The target was bL25, a bacterial protein of the large ribosomal subunit. The site of interest spanned several of its strands, the loops around them and a short stretch of helix.

Target sequence: MQLTLKTEKREITGKKVQKLRDEGKIPAVMYGQETEPVNLTVEYIPFEKIYEKAGESTLVHLKINSDEEIPVLISQIARNHVSDKIDHIDFYKIKYGQKLTARVELKFIGEPKAVKELGGILVTKMNEIEIECLPKDLISEIKVDLTKLQAFDDIIHSKDLNVPETIKIMASEDEVVASIAQPRLAEEKPTEEAEETAEGEEKKEEGKEEGKPEEKKEEGRPEEKK

Starting binder sequence: GIRRTRRQIRQTREDLRNTRDYIDFIKENIRESKEQIAKSGGGRRQMQEPRLKYSQYELRVLQKEYRDLQAELARLKRRLRRLLQ

Co-folded model of the target and the binder:
């Protein structure tokens, strides 16, 4: 099934990009090897529908300004921390002869015997995994058979995942995908977790106001700021 | 007068907040791209290097805009103080 998304080139950058979001649009960029990045705008609702189907592991064809279609992969999206709305989209332009990486969803199937028969608790450490392959070898999901988890010590590692030999798992071989925990103290403290000490200092990282040196002329080069 | 200047101050503060949020997003993209490049892998490097280059450019543009907004806010605050004398 081919997924197609209408996009338009944009010249708007910086703070004017917020106007696009107010109009129900999302700023995006398409980049790739040996090509210049292209700033794009997409409609929010059509993109959201496409993303539900494609994730980050299915090719999408961008129709830019109603011109020819370009095959891309959704490389990353960014969401607003408060509204959870999509703020920005990265598209990677596909070159069929080149390997790429994609994040592929893990689909857990079956019920582990350690949960059903021993009362253990299934702990999934990840719900997607990064693979490397050629575009023709992309897959939309990797099925993980949980029935192999028969006892409390059983662990499914990334090396245990069943993928075609044309696909390389990018995680280390020992990385845990799923495991079984004993149920002894599962209620230890689910609600007293107060995590609100996240007030970093943010005004010294890229801005300078105290007349600190070494900043007055370095990145003021005109060609990329204007 | 006073009313207009206060409105402009409120708008500029909103613009600063929105620009800072986007700067934070771009900084995270840069951090992620550098981490992915460091993990190696041909396909990973090929995808992440153009992304990093673009993100670094965009960060410079946004940081300049942020500084310009800070200067505008300072100007508006001085104007408001003069109007209130």

The site offered mixed chemistry, including a loop running through target Arg10, Ile12 and Lys15, nonpolar and aromatic side chains such as Val29, Tyr92 and Leu100, and acidic ones such as Asp90 and Glu132. The binder was an 85-residue helical minibinder. A script chose the substitutions, and each mutant was compared with the baseline, meaning the best design up to that point. All structures here were computed rather than measured, so read every effect on binding as a prediction.

## Mutant 1: M47S

With M47S introduced, the predicted affinity of the binder for the target fell. The substitution replaced a long, nonpolar side chain in the binder's second helix with a short, polar one. Serine offers less surface to bury and favors helices less than methionine, and either could have mattered. Neither design was placed reliably on the target, however, so no particular contact could be blamed. The starting design remained the baseline.

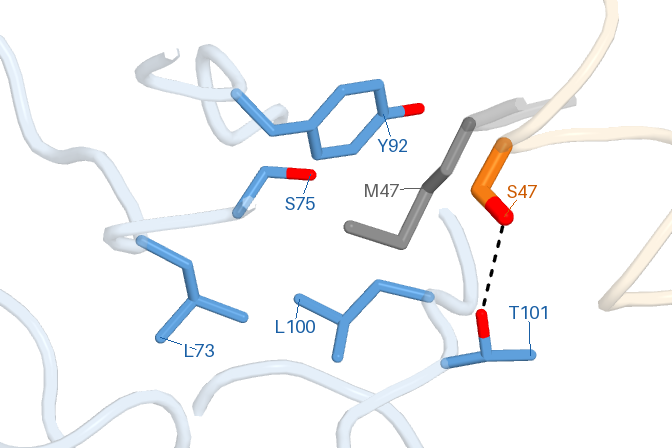
M47S with target Leu73, Ser75, Tyr92, Leu100 and Thr101, showing the old side chain in gray, the new one in orange and target residues in blue. Only one of the repeated predictions is pictured each time, with dashes for its possible hydrogen bonds; only those that persist from model to model count as bonds in the text.

## Mutant 2: E32Q

As for E32Q, the binder was predicted to bind about as well as before. Glutamine removed a negative charge from the first helix while keeping nearly the same shape. The docking was uncertain with either residue, and the substitution was not kept.

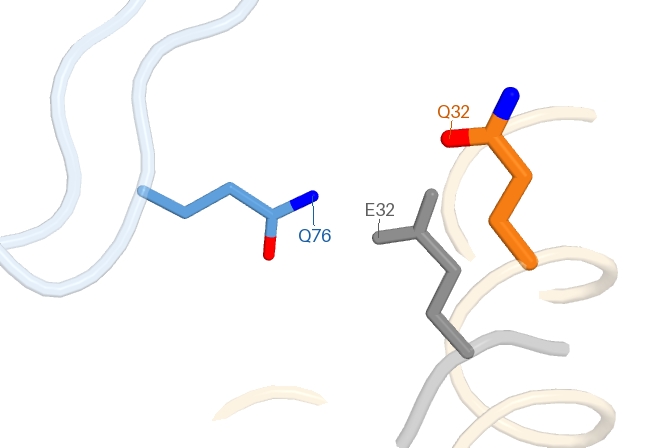
E32Q shown with target Gln76.

## Mutant 3: R67D

Introducing R67D left the binder's computed affinity essentially unchanged. This reversed a charge on the second helix, trading long, basic arginine for short, acidic aspartate. Neither version had a well-defined binding mode from which to judge charge pairing, and Arg67 stayed.

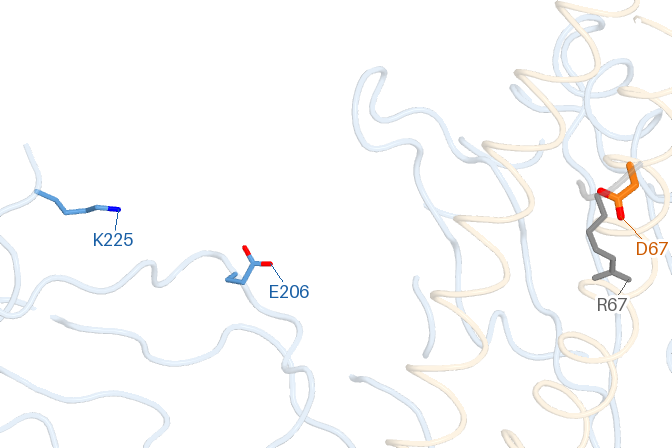
R67D shown with target Glu206 and Lys225.

## Mutant 4: R60N

With R60N in place, the modeled affinity held steady. Asparagine shortened this second-helix side chain and removed its positive charge, but the binder's position on the target remained unresolved. The baseline did not change.

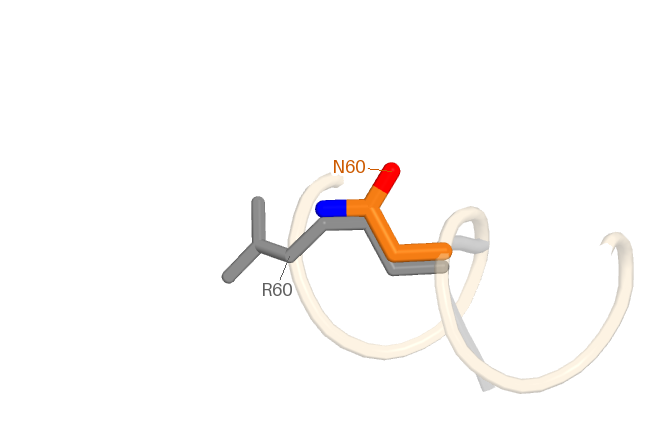
R60N with the old binder overlaid on the new pose and no target residue near enough to draw.

## Mutant 5: K27R

As for K27R, the binder ended up with about the same predicted affinity. This conservative swap in the first helix kept the positive charge while replacing an amine with a guanidinium group. The added hydrogen-bonding capacity brought no dependable interface, so Lys27 was retained.

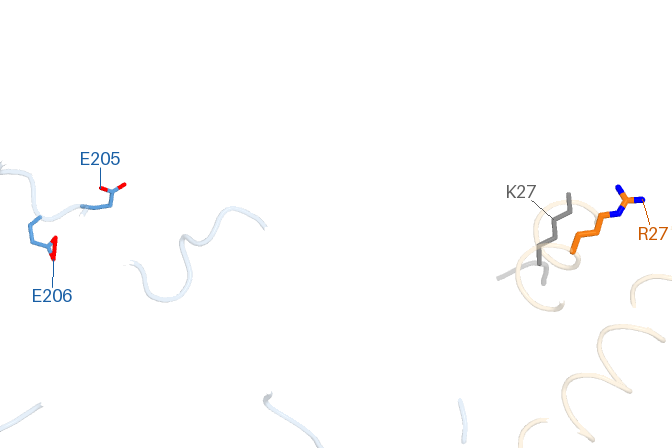
K27R shown with target Glu205 and Glu206.

## Mutant 6: E32I

Introducing E32I made no real difference to the expected affinity. Unlike the earlier glutamine, isoleucine made binder position 32 nonpolar and branched. Acidic, neutral polar and hydrophobic residues had now fared alike there, all without a trustworthy placement on the target. Glu32 stayed.

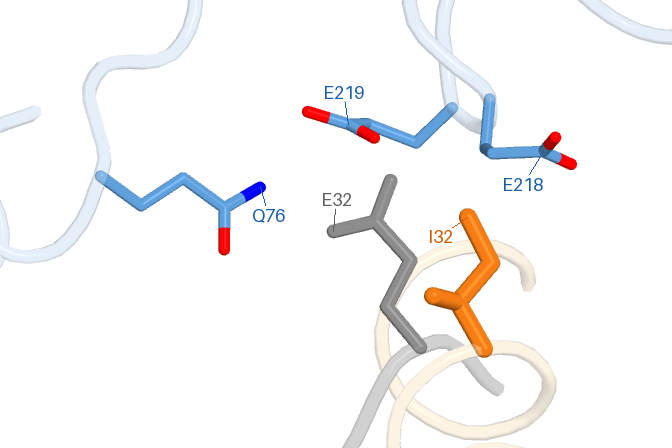
E32I shown with target Gln76, Glu218 and Glu219.

## Mutant 7: Y57W

With Y57W introduced, the predicted affinity stayed about level. Tryptophan put a larger aromatic surface on the second helix, which can help when there is a matching surface to cover. Here the models still did not settle on a binding mode, and the substitution was dropped.

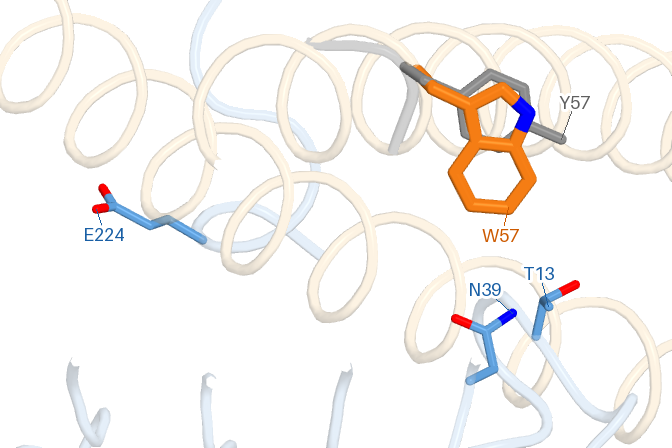
Y57W shown with target Thr13, Asn39 and Glu224.

## Mutant 8: N18D

As for N18D, the binder was computed to bind much as it had before. Aspartate added a negative charge to the first helix with little change in size. The complex was too uncertain to assign that charge a partner, and Asn18 remained.

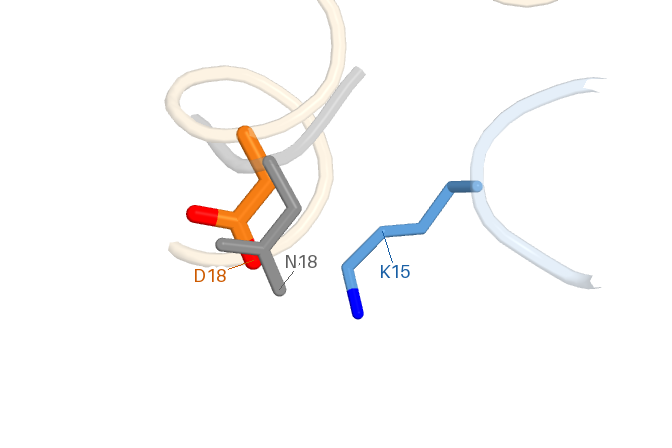
N18D shown with target Lys15, with the old binder overlaid on the new pose.

## Mutant 9: Q46F

Introducing Q46F left the modeled affinity about where it was. A polar amide early in the second helix became a hydrophobic ring, but the extra nonpolar surface did not anchor the binder in any convincing way. The baseline kept Gln46.

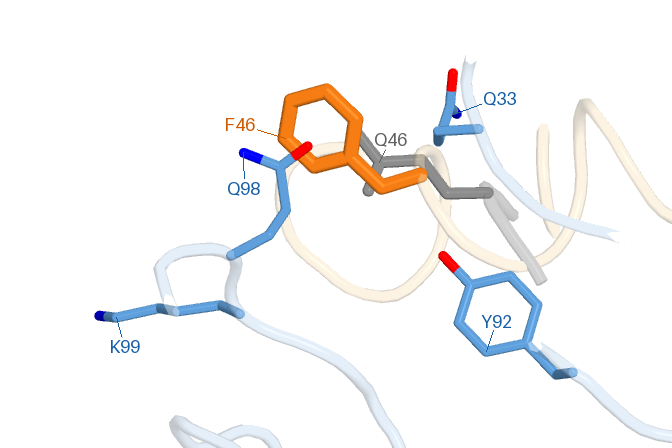
Q46F shown with target Gln33, Tyr92, Gln98 and Lys99.

## Mutant 10: Q70K

With Q70K in place, the expected affinity held steady. Lysine added another positive charge to a second helix already rich in basic residues. The docking was doubtful both before and after, and the substitution was not carried forward.

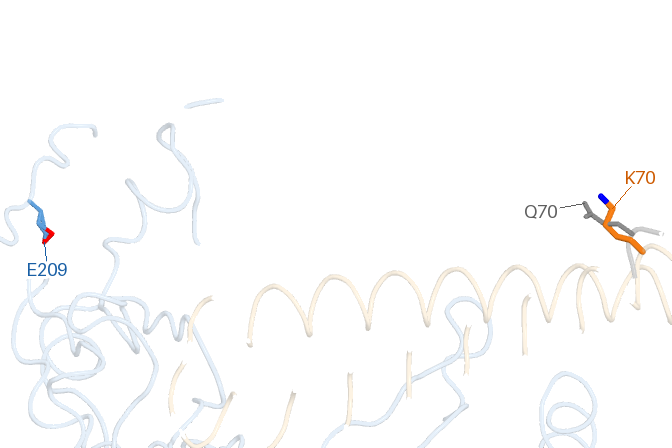
Q70K shown with target Glu209.

## Mutant 11: V61D

As for V61D, predicted binding ended up about the same. A small hydrophobic residue in the second helix became a charged one, which would usually be costly at a buried position. Without a reliable complex, though, the result said little about burial. The starting design was still the baseline.

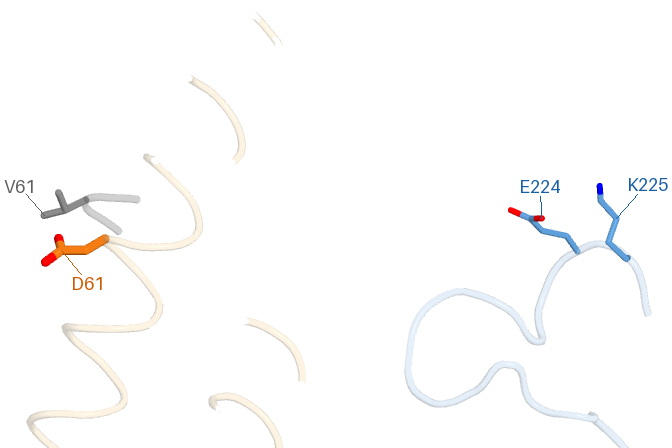
V61D shown with target Glu224 and Lys225.

## Mutant 12: G43A

Introducing G43A increased the binder's predicted affinity for the target. With glycine there had been no dependable placement, whereas the mutant docked in a defined way. Binder Ala43 rested against target Lys99, Leu100 and Glu132, and it also made a backbone hydrogen bond to Glu132.

Position 43 was the last of three consecutive glycines, where the connecting turn led into the second helix. Glycine leaves a backbone very flexible, while alanine strongly favors a helix and supplies a methyl group for packing. Plausibly the substitution both steadied the start of the helix and gave it a small surface to set against the target, although these effects could not be separated. G43A became the baseline.

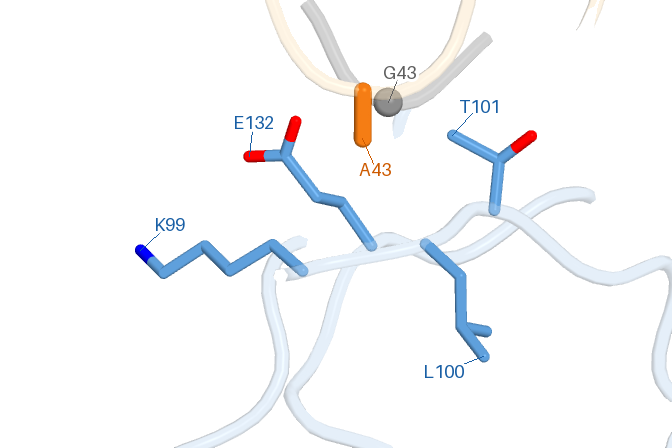
G43A shown with target Lys99, Leu100, Thr101 and Glu132.

## Mutant 13: Y54H

With Y54H added, the computed affinity rose sharply. The local contacts did not explain it: like the tyrosine before it, His54 on the binder's second helix lay against target Val29 and Pro37 and hydrogen-bonded to target Asn39.

The gains appeared on the first helix. Binder Thr19 now contacted target Gly14 and hydrogen-bonded to the backbone of target Lys15, while binder Tyr22 gained a hydrogen bond to target Arg10. One reasonable inference is that the smaller ring did the same local job while letting the whole binder seat itself better against that loop. Y54H joined G43A in the baseline.

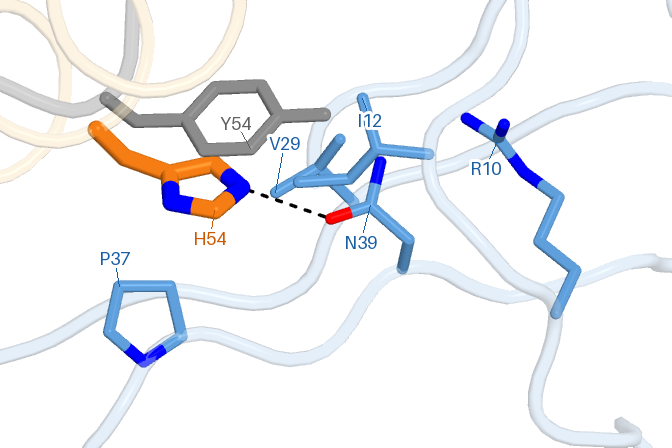
Y54H shown with target Arg10, Ile12, Val29, Pro37 and Asn39.

## Mutant 14: L69E

As for L69E, the binder was predicted to bind far worse. Leu69, on its second helix, had only grazed target Lys15. Glutamate made fuller contact and formed a salt bridge with that lysine, which looked attractive in isolation.

However, binder Thr19 lost its contact with target Gly14 and its hydrogen bond to the Lys15 backbone, and binder Tyr22 lost its bond to target Arg10. The new charge pair may have shifted how the loop met the first helix. A salt bridge competes with water and often contributes little, so it may not repay such a disturbance. Leu69 was kept.

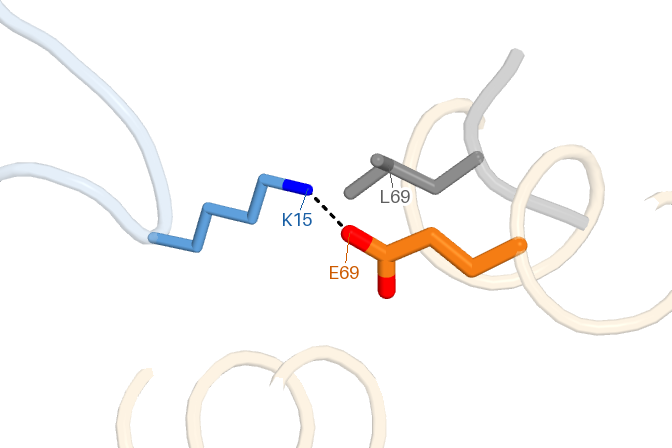
L69E shown with target Lys15.

## Mutant 15: M47A

Introducing M47A greatly decreased the modeled affinity. Binder Met47 had reached across target Tyr92, Leu100 and Thr101, and alanine touched only Tyr92. Elsewhere, binder Pro50 came away from target Tyr31, and binder Glu65 lost its hydrogen bond to the backbone of target Lys15.

Methionine's long, flexible side chain suits an uneven nonpolar patch, and it probably anchored this end of the second helix. A need for that reach would also fit the earlier setback with serine, although that comparison lacked a reliable structure. Met47 stayed in the baseline.

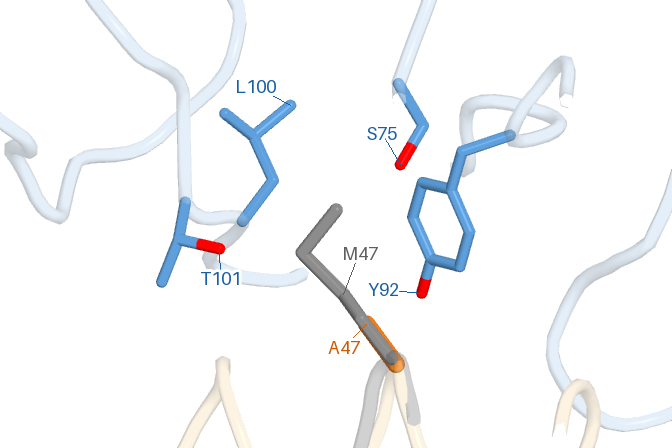
M47A shown with target Ser75, Tyr92, Leu100 and Thr101.

## Mutant 16: E65M

With E65M introduced, the predicted affinity held steady. Glu65, on the binder's second helix, had lain against target Thr13 and Lys15, hydrogen-bonding to Thr13 and to the backbone of Gly14 and Lys15. Methionine kept only the packing against Thr13.

Why would losing that network cost so little? A carboxylate has to shed water to form such bonds, so their net value may have been small enough for a nonpolar contact to replace. With no gain from the swap, the baseline retained Glu65.

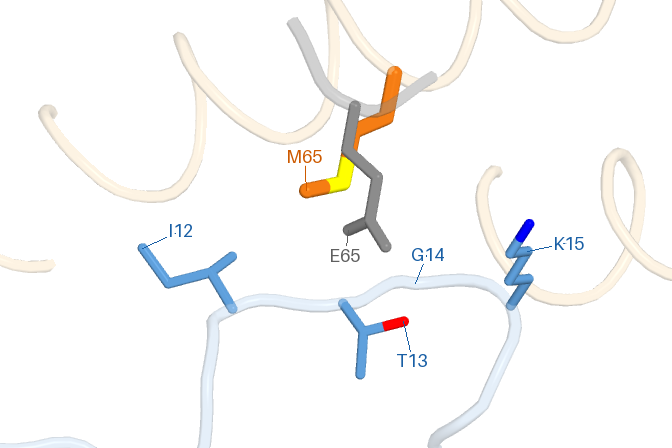
E65M shown with target Ile12, Thr13, Gly14 and Lys15.

## Mutant 17: H54I

As for H54I, the binder ended up with much weaker computed binding. Isoleucine kept the contacts with target Val29 and Pro37 and added target Tyr31, but its side chain could not hydrogen-bond to target Asn39. The contacts that had arrived with histidine also vanished, namely binder Thr19 with target Gly14 and Lys15, and binder Tyr22 with target Arg10.

The Asn39 bond alone could not account for all the results at this position, since tyrosine had made it too. More likely, histidine's combination of compact size, flat shape and polarity let both helices engage at once. His54 was retained.

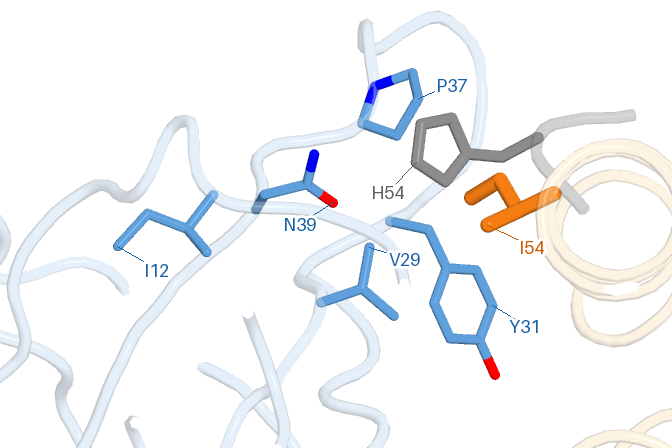
H54I shown with target Ile12, Val29, Tyr31, Pro37 and Asn39.

## Mutant 18: V61A

Introducing V61A left the expected affinity essentially unchanged. Binder Val61 had sat against target Ile12, which the shorter alanine scarcely reached. Binder Tyr57, Glu58 and Leu62 also contacted Ile12 in the baseline, so they may have made the valine dispensable, or alanine's preference for helices may have offset the loss. The substitution was not adopted.

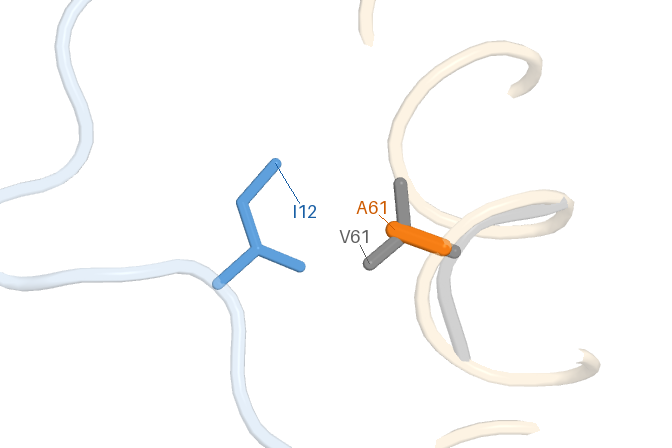
V61A shown with target Ile12.

## The final design and what the target favored

The best design carried G43A and Y54H. It was predicted to bind far better than the starting design, and its interface was modeled with confidence.

Final binder sequence: GIRRTRRQIRQTREDLRNTRDYIDFIKENIRESKEQIAKSGGARRQMQEPRLKHSQYELRVLQKEYRDLQAELARLKRRLRRLLQ

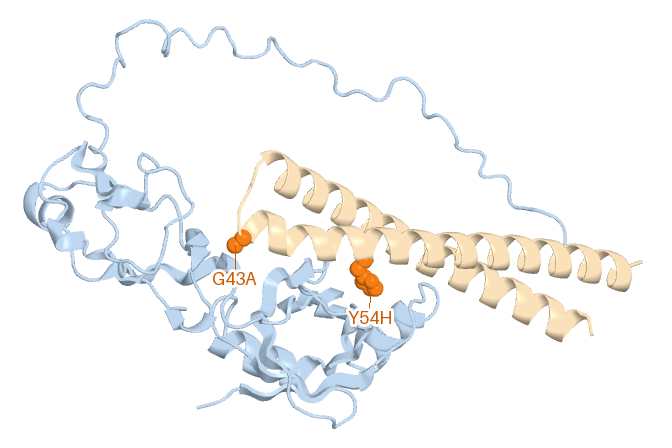
The whole final complex, with the target in pale blue, the binder in pale orange and the side chains changed by G43A and Y54H as orange spheres.

The predictions favored a second helix that ran across the site, with the clearest preferences at binder positions 43, 47 and 54. Position 43 did better with small, helix-forming alanine against target Lys99, Leu100 and Glu132. Position 47 called for a long nonpolar side chain spanning target Tyr92, Leu100 and Thr101. At position 54, beside target Val29, Pro37 and Asn39, histidine's compact polar ring far outperformed both tyrosine and isoleucine.

On the first helix, the best predictions went with hydrogen bonds from binder Thr19 to the target's Lys15 backbone and from binder Tyr22 to target Arg10. The final model also paired binder Arg44 with target Glu130 and binder Arg51 with target Asp90. None of these binder residues was substituted, so their individual value remained untested. Binder positions 61 and 65 were more forgiving, accepting alanine and methionine respectively, whereas the neutral results obtained before the binder had a defined placement said little about tolerance in the final interface.

The predictions argued against glycine at binder position 43, short side chains at 47, a larger ring or a branched aliphatic residue at 54, and glutamate at 69. Above all, they favored keeping both helices seated against the target's loop from Arg10 to Lys15 over gaining a local contact at the expense of that fit.